# Nanobody recognition of a plant BAG domain

A methionine, flanked along its helix by a glutamate and an arginine, marks the site studied here on a BAG domain-containing protein from flowering plants (Mesangiospermae). The binder is a nanobody, numbered sequentially along its chain rather than by an antibody convention. All structures and binding effects described are predictions, not experimental findings.

Target sequence: MRKNSRIQSAHRAISSVTMEVDKLAEQVSAIEKSISSGIKVPEVQITTLIEMLMRQALKLDSISAEGDATSLKNLQGKRVQKCVETLDVLKISNAKVKPVIVTTKWETFDPPRALAQWEIFD

Starting nanobody: DVQLVESGGGLVQPGGSLRLSCAYSGSSLRFNSVDWYRQAPGKERELVAGIEHNSDTGADSTNYADSVKGRFTISRDSAKNTVYLQMNSLKPEDTAVYYCNAAAKSQFVRLSYWGQGTQVTVSS

A model of the two together, with the target as the first chain:
Amino acid sequence: MRKNSRIQSAHRAISSVTMEVDKLAEQVSAIEKSISSGIKVPEVQITTLIEMLMRQALKLDSISAEGDATSLKNLQGKRVQKCVETLDVLKISNAKVKPVIVTTKWETFDPPRALAQWEIFD
Amino acid sequence: DVQLVESGGGLVQPGGSLRLSCAYSGSSLRFNSVDWYRQAPGKERELVAGIEHNSDTGADSTNYADSVKGRFTISRDSAKNTVYLQMNSLKPEDTAVYYCNAAAKSQFVRLSYWGQGTQVTVSS
Repeated sequence: MRKNSRIQSAHRAISSVTMEVDKLAEQVSAIEKSISSGIKVPEVQITTLIEMLMRQALKLDSISAEGDATSLKNLQGKRVQKCVETLDVLKISNAKVKPVIVTTKWETFDPPRALAQWEIFD
Repeated sequence: DVQLVESGGGLVQPGGSLRLSCAYSGSSLRFNSVDWYRQAPGKERELVAGIEHNSDTGADSTNYADSVKGRFTISRDSAKNTVYLQMNSLKPEDTAVYYCNAAAKSQFVRLSYWGQGTQVTVSS
């Protein structure tokens, strides 16, 4: 019977996921601070992080856990779930962050823009 | 960056057939659930067909809207990144933009993506 060997393999696999989730959670926290400070982040940064978290969730699904390993697996799964939920909310908040816009408005309708634009430089 | 691309739409006469494809790229994630939706002008987007792969059993399960049962068949390529919708005996009522939604599902998290859609027009 190799029950102890399987439990130790599950613990090692869960530990690997835990280390990676720790790194990803730090990145989620950093993005949260940036957006709450009014600094827009590239959306691809958020979506890439969601995909990396999803990979960890899929790794957890593949781990057959028994005994104490089951509670450790579920703990990391809930951490991943919460991180993704936070990032989903942050995507919405990030989209609402206004970029700094410098606009020059022209009231003319017919003239080529070039001549009018040269007289109005910031 | 994930790209989910529908193709195979077009103009066809009633009674005709079309085969739609849904393929994705730009992610190493393996999607285990793909649904086809459609939206006709002035109507809500509605589910047409779905296929889900169960990795424990190795089997796919399929689901169809009543309006398309017996006429449409959803299938997966063995490569797993392409899903097809075979549409036979097409009717004017099948005219719509068809969208695929591909999902990766785990015990803890669901992540899905939408395609931009492909137009199907069934007209005399």

That methionine, M54, initially touches binder L29 in CDR1 and A104, V109 and L111 in CDR3. Binder S27 and Y113 hydrogen-bond to target E51, and Q107 makes a backbone hydrogen bond with target D61. Each design alters the best so far, called the working design.

## CDR3 and the flanking CDR1 contacts

The F108T design appears, in prediction, to have far lower affinity than the starting nanobody. F108 packs against target L60, N74 and G77 and makes a backbone hydrogen bond to Q81. Threonine touches only Q81, the pose shifts, and binder V109 loses target A57. Glycine leaves room on a helix surface, which a ring can probably cover better than a short side chain.

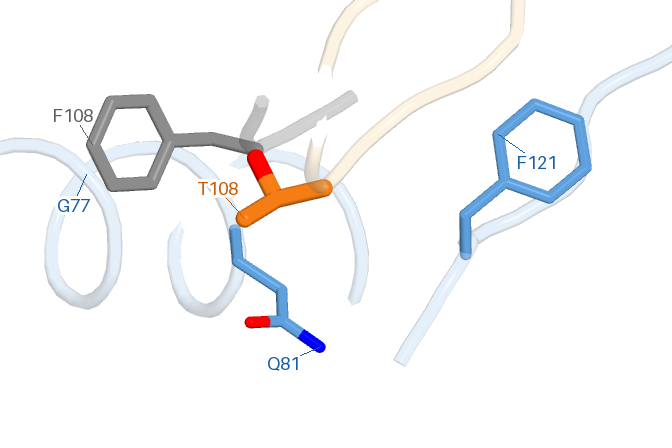
F108T beside target G77 and Q81, with the earlier binder superposed; the old side chain is gray, the new one orange and target residues blue. These views use one predicted model apiece and draw its polar contacts as dashes; a bond that most other predictions lack is treated as absent in the text.

Predicted affinity for the L29F and F108M design falls sharply. No reliable pose emerges to compare with the contacts of L29 (target E51, M54 and R55) or F108, so neither replacement can be singled out.

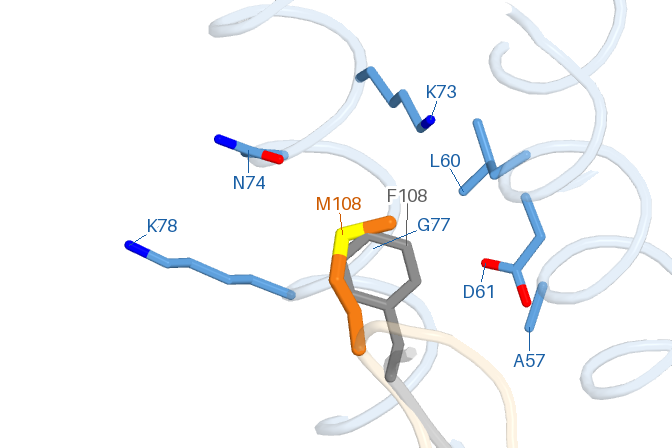
F108M with target L60, N74 and G77.

Given S28Q and F108R, the design is expected to fall short of the working design. Glutamine rests against target R55, where serine makes a hydrogen bond. Arginine contacts target G77, K78 and Q81 but leaves L60 and N74, and in the shifted pose binder V109 loses A57 and V80. A flexible cation may be a poor substitute for a ring near these lysines, although S28Q could contribute.

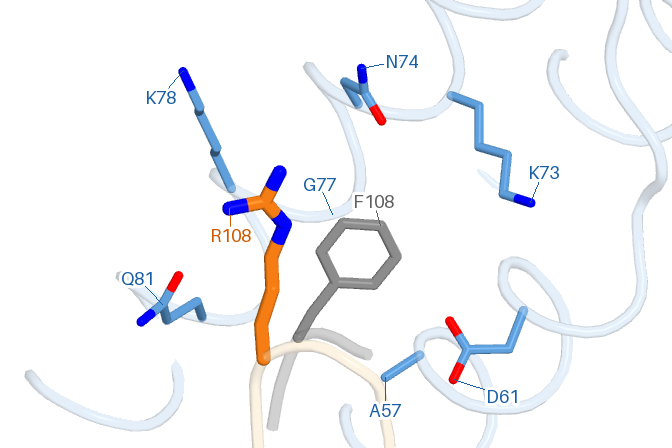
F108R with target K73, G77, K78 and Q81.

With L111I and Y113L, the design should roughly keep its predicted affinity. Isoleucine retains target I50 and M54 but not E51, and L113 loses the tyrosine's hydrogen bond to E51. Binder F108 meanwhile gains K73 and loses its bond to Q81. These E51 contacts seem dispensable, but neither replacement is kept.

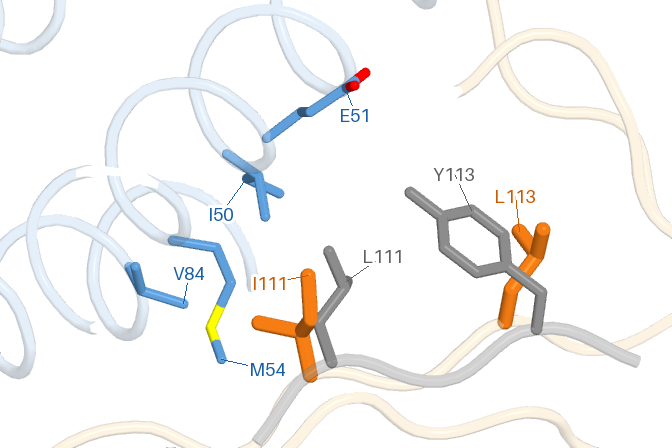
L111I and Y113L with target I50, E51 and M54.

Consider S106L, which greatly harms predicted binding. Serine sits against target A57, whereas the leucine design has no dependable pose. The space may be too tight for a larger side chain.

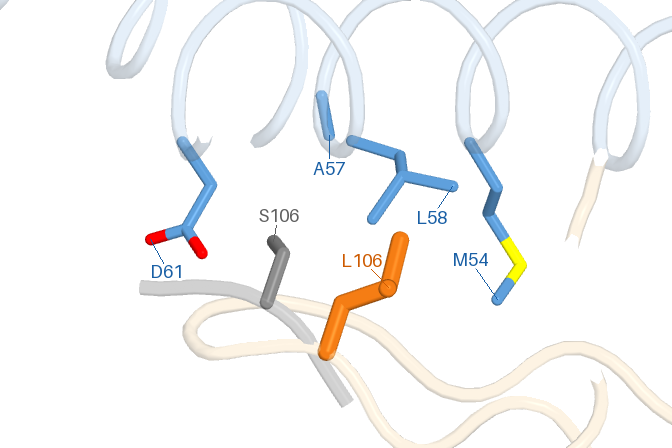
S106L with target A57, L58 and D61.

## The CDR3 loop from M54 to N74

The modelled affinity of the F108Y and V109A design is higher than that of the working design. Tyrosine keeps a ring against target L60 and G77, adds K73 and hydrogen-bonds to N74, while the Q81 bond disappears. Alanine retains only M54 from valine's contacts with M54, A57, V80, Q81 and V84. Binder S106 also gains hydrogen bonds to D61 and the backbone of A57, suggesting that the loop settles differently. Credit cannot be divided, and both replacements enter the working design.

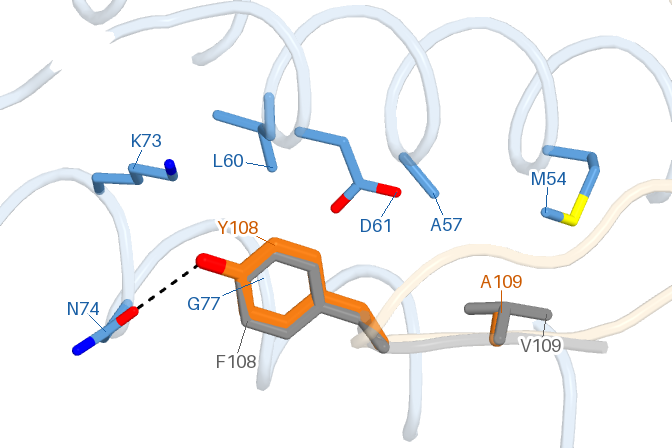
F108Y and V109A with target M54, L60, K73, N74 and G77.

Predicted affinity for Y108K drops steeply, and no trustworthy pose is found. Lysine lacks the flat face that tyrosine lays on target L60 and G77, and it may also be repelled by K73 and K78.

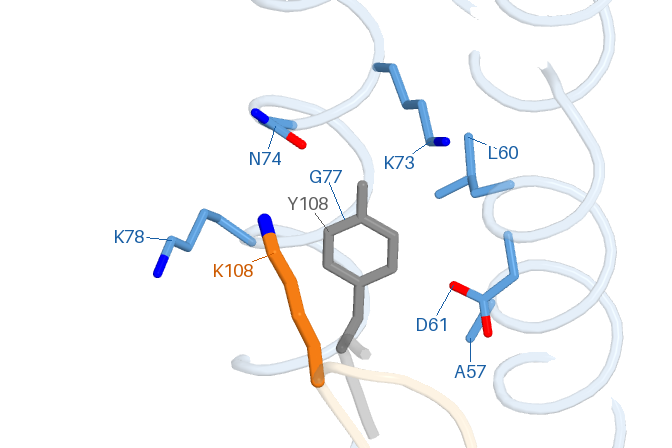
Y108K superposed on the earlier pose, with target L60, K73, G77 and K78.

Given N32G and Y108I, the design is expected to bind far more weakly than the working design. The pose changes, and neither new residue holds a steady contact. Since N32 only grazes target L58, loss of the ring is the likelier cause, although glycine could loosen CDR1. Hydrophobicity alone seems insufficient at 108.

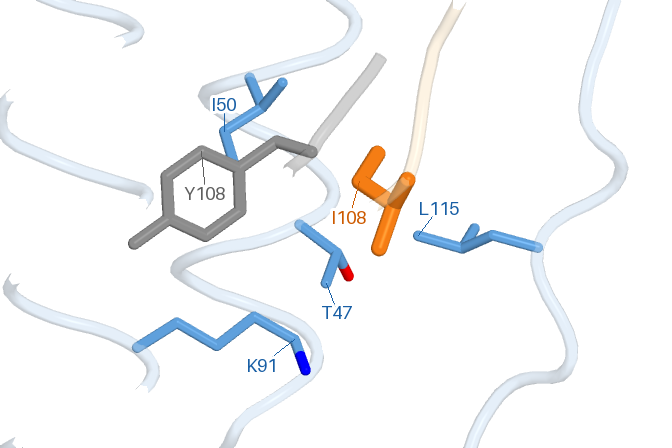
Y108I with target T47, I50 and K91, the earlier binder superposed.

The A104R and A109V design is predicted to lose much of its affinity. Both alanines touch target M54. Their replacements do too, but in a different pose, with arginine forming a salt bridge to D88 and valine reaching E51 and R55. Because valine is accommodated in the starting pose, arginine is the more probable source of disruption.

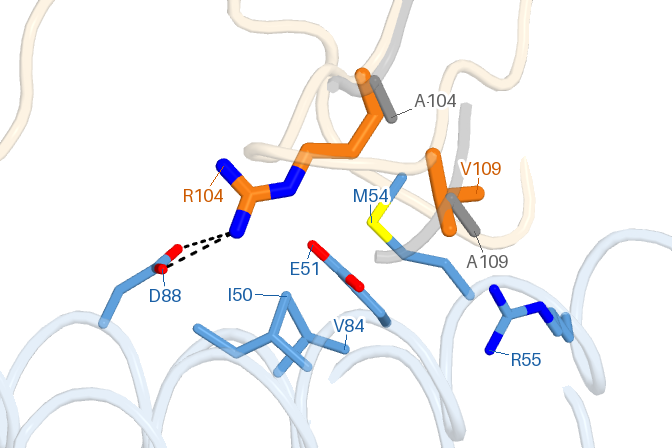
A104R and A109V with target E51, M54, R55 and D88, the earlier binder superposed.

K105R, for its part, leaves predicted binding about the same. Lysine brushes target M54, L58 and D61, and arginine only the latter two. Exchanging cations at so peripheral a position plausibly matters little, and lysine stays.

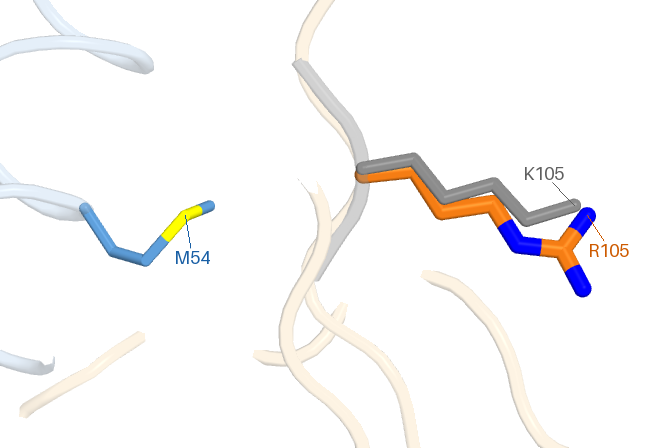
K105R with target M54.

## The surface around E51, M54 and A57

The S28I design appears, by computation, to bind more tightly than the working design. Serine's hydrogen bond to target R55 gives way to packing against E51, M52 and R55, plus a backbone hydrogen bond to E51. Isoleucine probably suits the methionine and the aliphatic stems of its charged neighbours. S28I is carried forward.

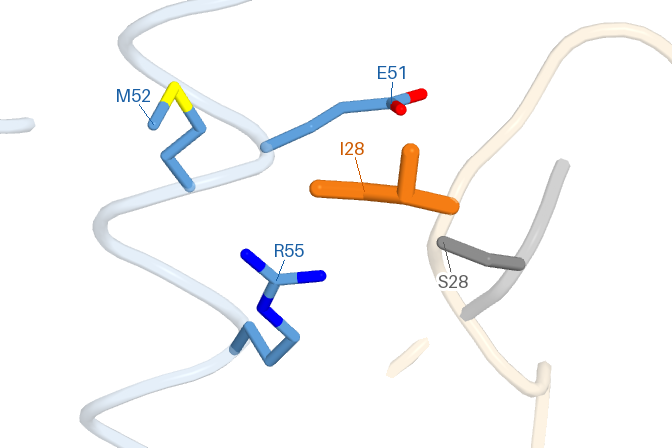
S28I with target E51, M52 and R55.

Predicted affinity for the A103G and A104V design goes up. Position 103 makes no steady contact either way, but valine packs against target M54 and L58, which alanine only skims in the working design. Better filling of this nonpolar patch is the likely reason, although glycine may help the loop adjust. Both replacements are retained.

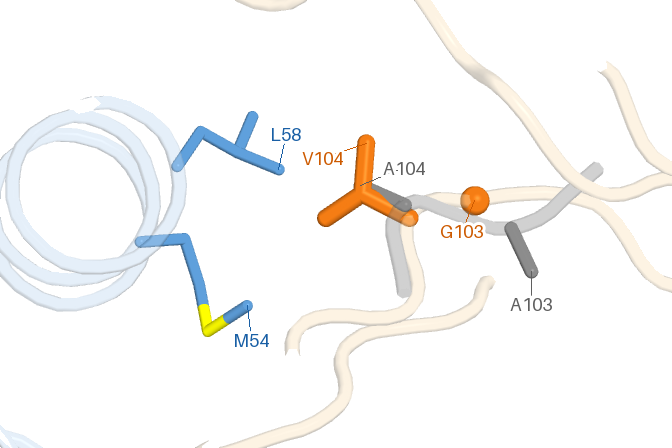
A103G and A104V with target M54 and L58.

Given Y108F and A109V, the design is expected to bind less well than the working design. Phenylalanine preserves the ring's packing but cannot hydrogen-bond to target N74. Valine adds V84 to its M54 contact, binder Q107 packs against D61, and L111 loses E51. This reversal supports the tyrosine and alanine pair without separating their effects.

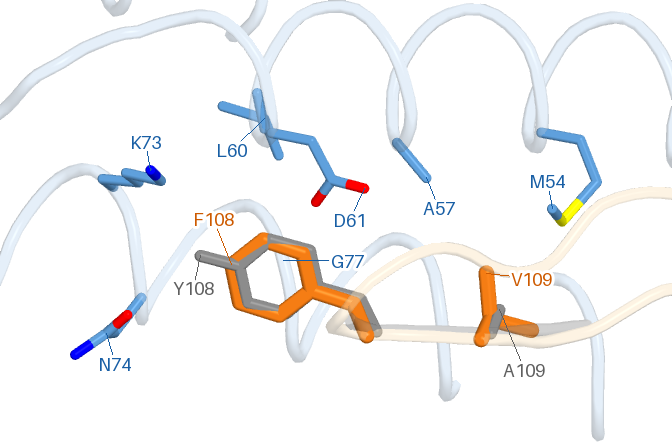
Y108F and A109V with target M54, L60, N74 and G77.

The S27Y and S106R design should, in the model, lose affinity heavily. Tyrosine forfeits the hydrogen bond to target E51. Arginine leaves A57 and D61 for I50, M54 and a salt bridge with D88 in a different pose. This fits a need for a small residue at 106, though S27Y may share responsibility.

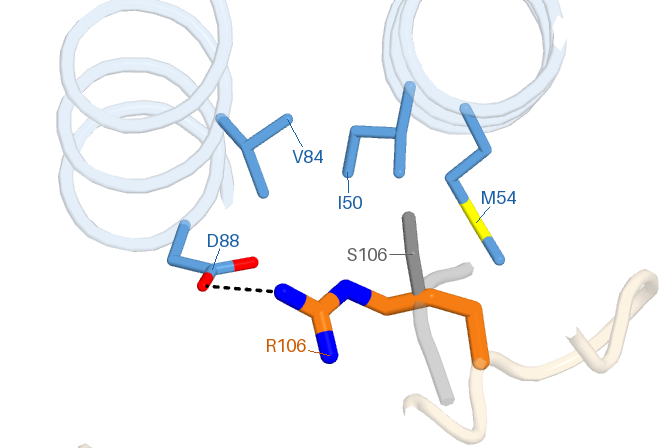
S106R with target I50, M54 and D88, the earlier binder superposed.

Next come L29D and V104S, which together severely weaken predicted binding. Aspartate abandons target E51, M54 and R55 and merely grazes L58, while serine keeps M54 but loses L58. Binder I28 also loses E51 and M52. Polar groups probably suit this nonpolar patch poorly, and aspartate may be repelled by E51.

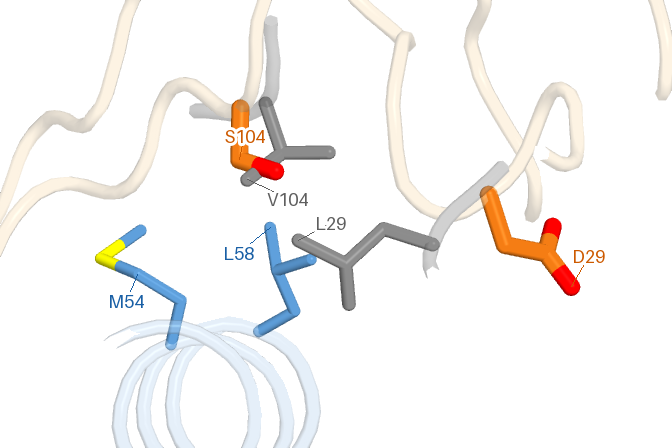
L29D and V104S with target M54 and L58, the earlier binder superposed.

The computed affinity of L111V is about equal to that of the working design. Valine keeps target I50 and M54 and loses E51, while binder A109 gains V84 and Y113 gains T47. The position seems to accept any of these branched aliphatic residues, and leucine remains.

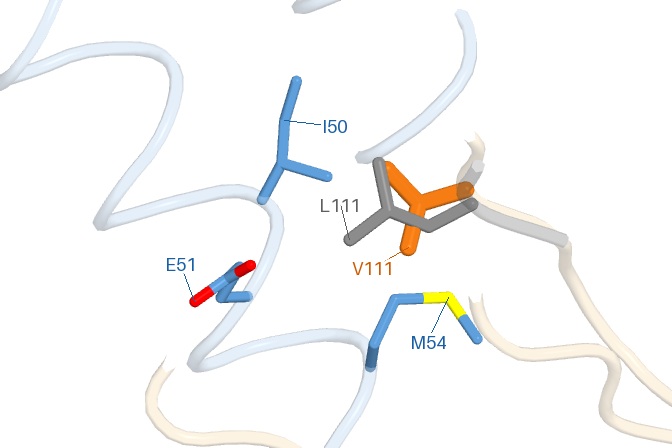
L111V with target I50, E51 and M54.

Predicted affinity for the S27K and S106R design falls markedly. The pose changes, with K27 making a backbone hydrogen bond to target D61 in place of serine's bond to E51. R106 again trades A57 and D61 for a salt bridge with D88, which apparently cannot compensate for the original arrangement.

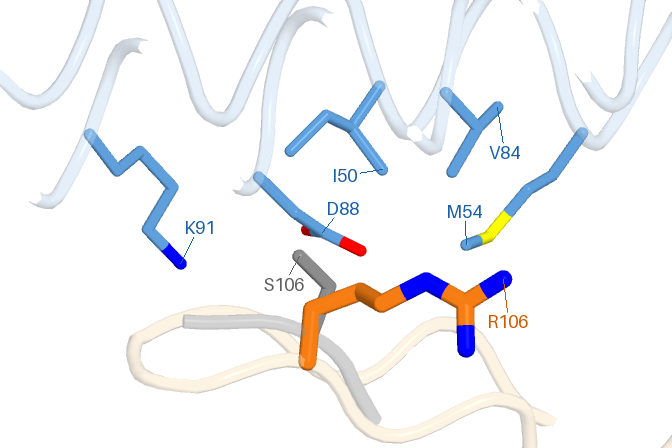
S106R with target I50, M54 and D88, the earlier binder superposed.

## What the target wants from a binder

The best design carries S28I, A103G, A104V, F108Y and V109A. It has a confidently modelled interface and is predicted to bind far better than the starting nanobody.

Final nanobody: DVQLVESGGGLVQPGGSLRLSCAYSGSILRFNSVDWYRQAPGKERELVAGIEHNSDTGADSTNYADSVKGRFTISRDSAKNTVYLQMNSLKPEDTAVYYCNAGVKSQYARLSYWGQGTQVTVSS

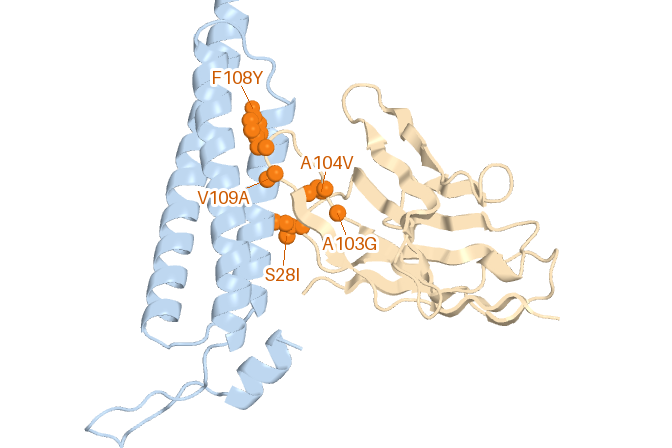
The final complex, with the target pale blue, the binder pale orange and side chains that differ from the start as orange spheres.

The predictions favor an aromatic ring at binder position 108, lying over target L60 and G77, preferably a tyrosine that bonds to N74 and is paired with alanine at 109. Around target M52, M54 and L58 they favor aliphatic side chains: I28, L29 and V104, the last tested alongside G103. Position 106 appears to need a small residue, with serine bonding to target A57 and D61, and the best design also retains the bond from S27 to E51. Positions 105, 111 and 113 tolerate the replacements tried.

The predictions argue against nonaromatic residues at 108, bulk at 106, and polar or charged residues at 29 and 104, although several of these were tested only in pairs. Arginines at 104 or 106 that reach target D88 consistently accompany a different pose and much weaker predicted binding.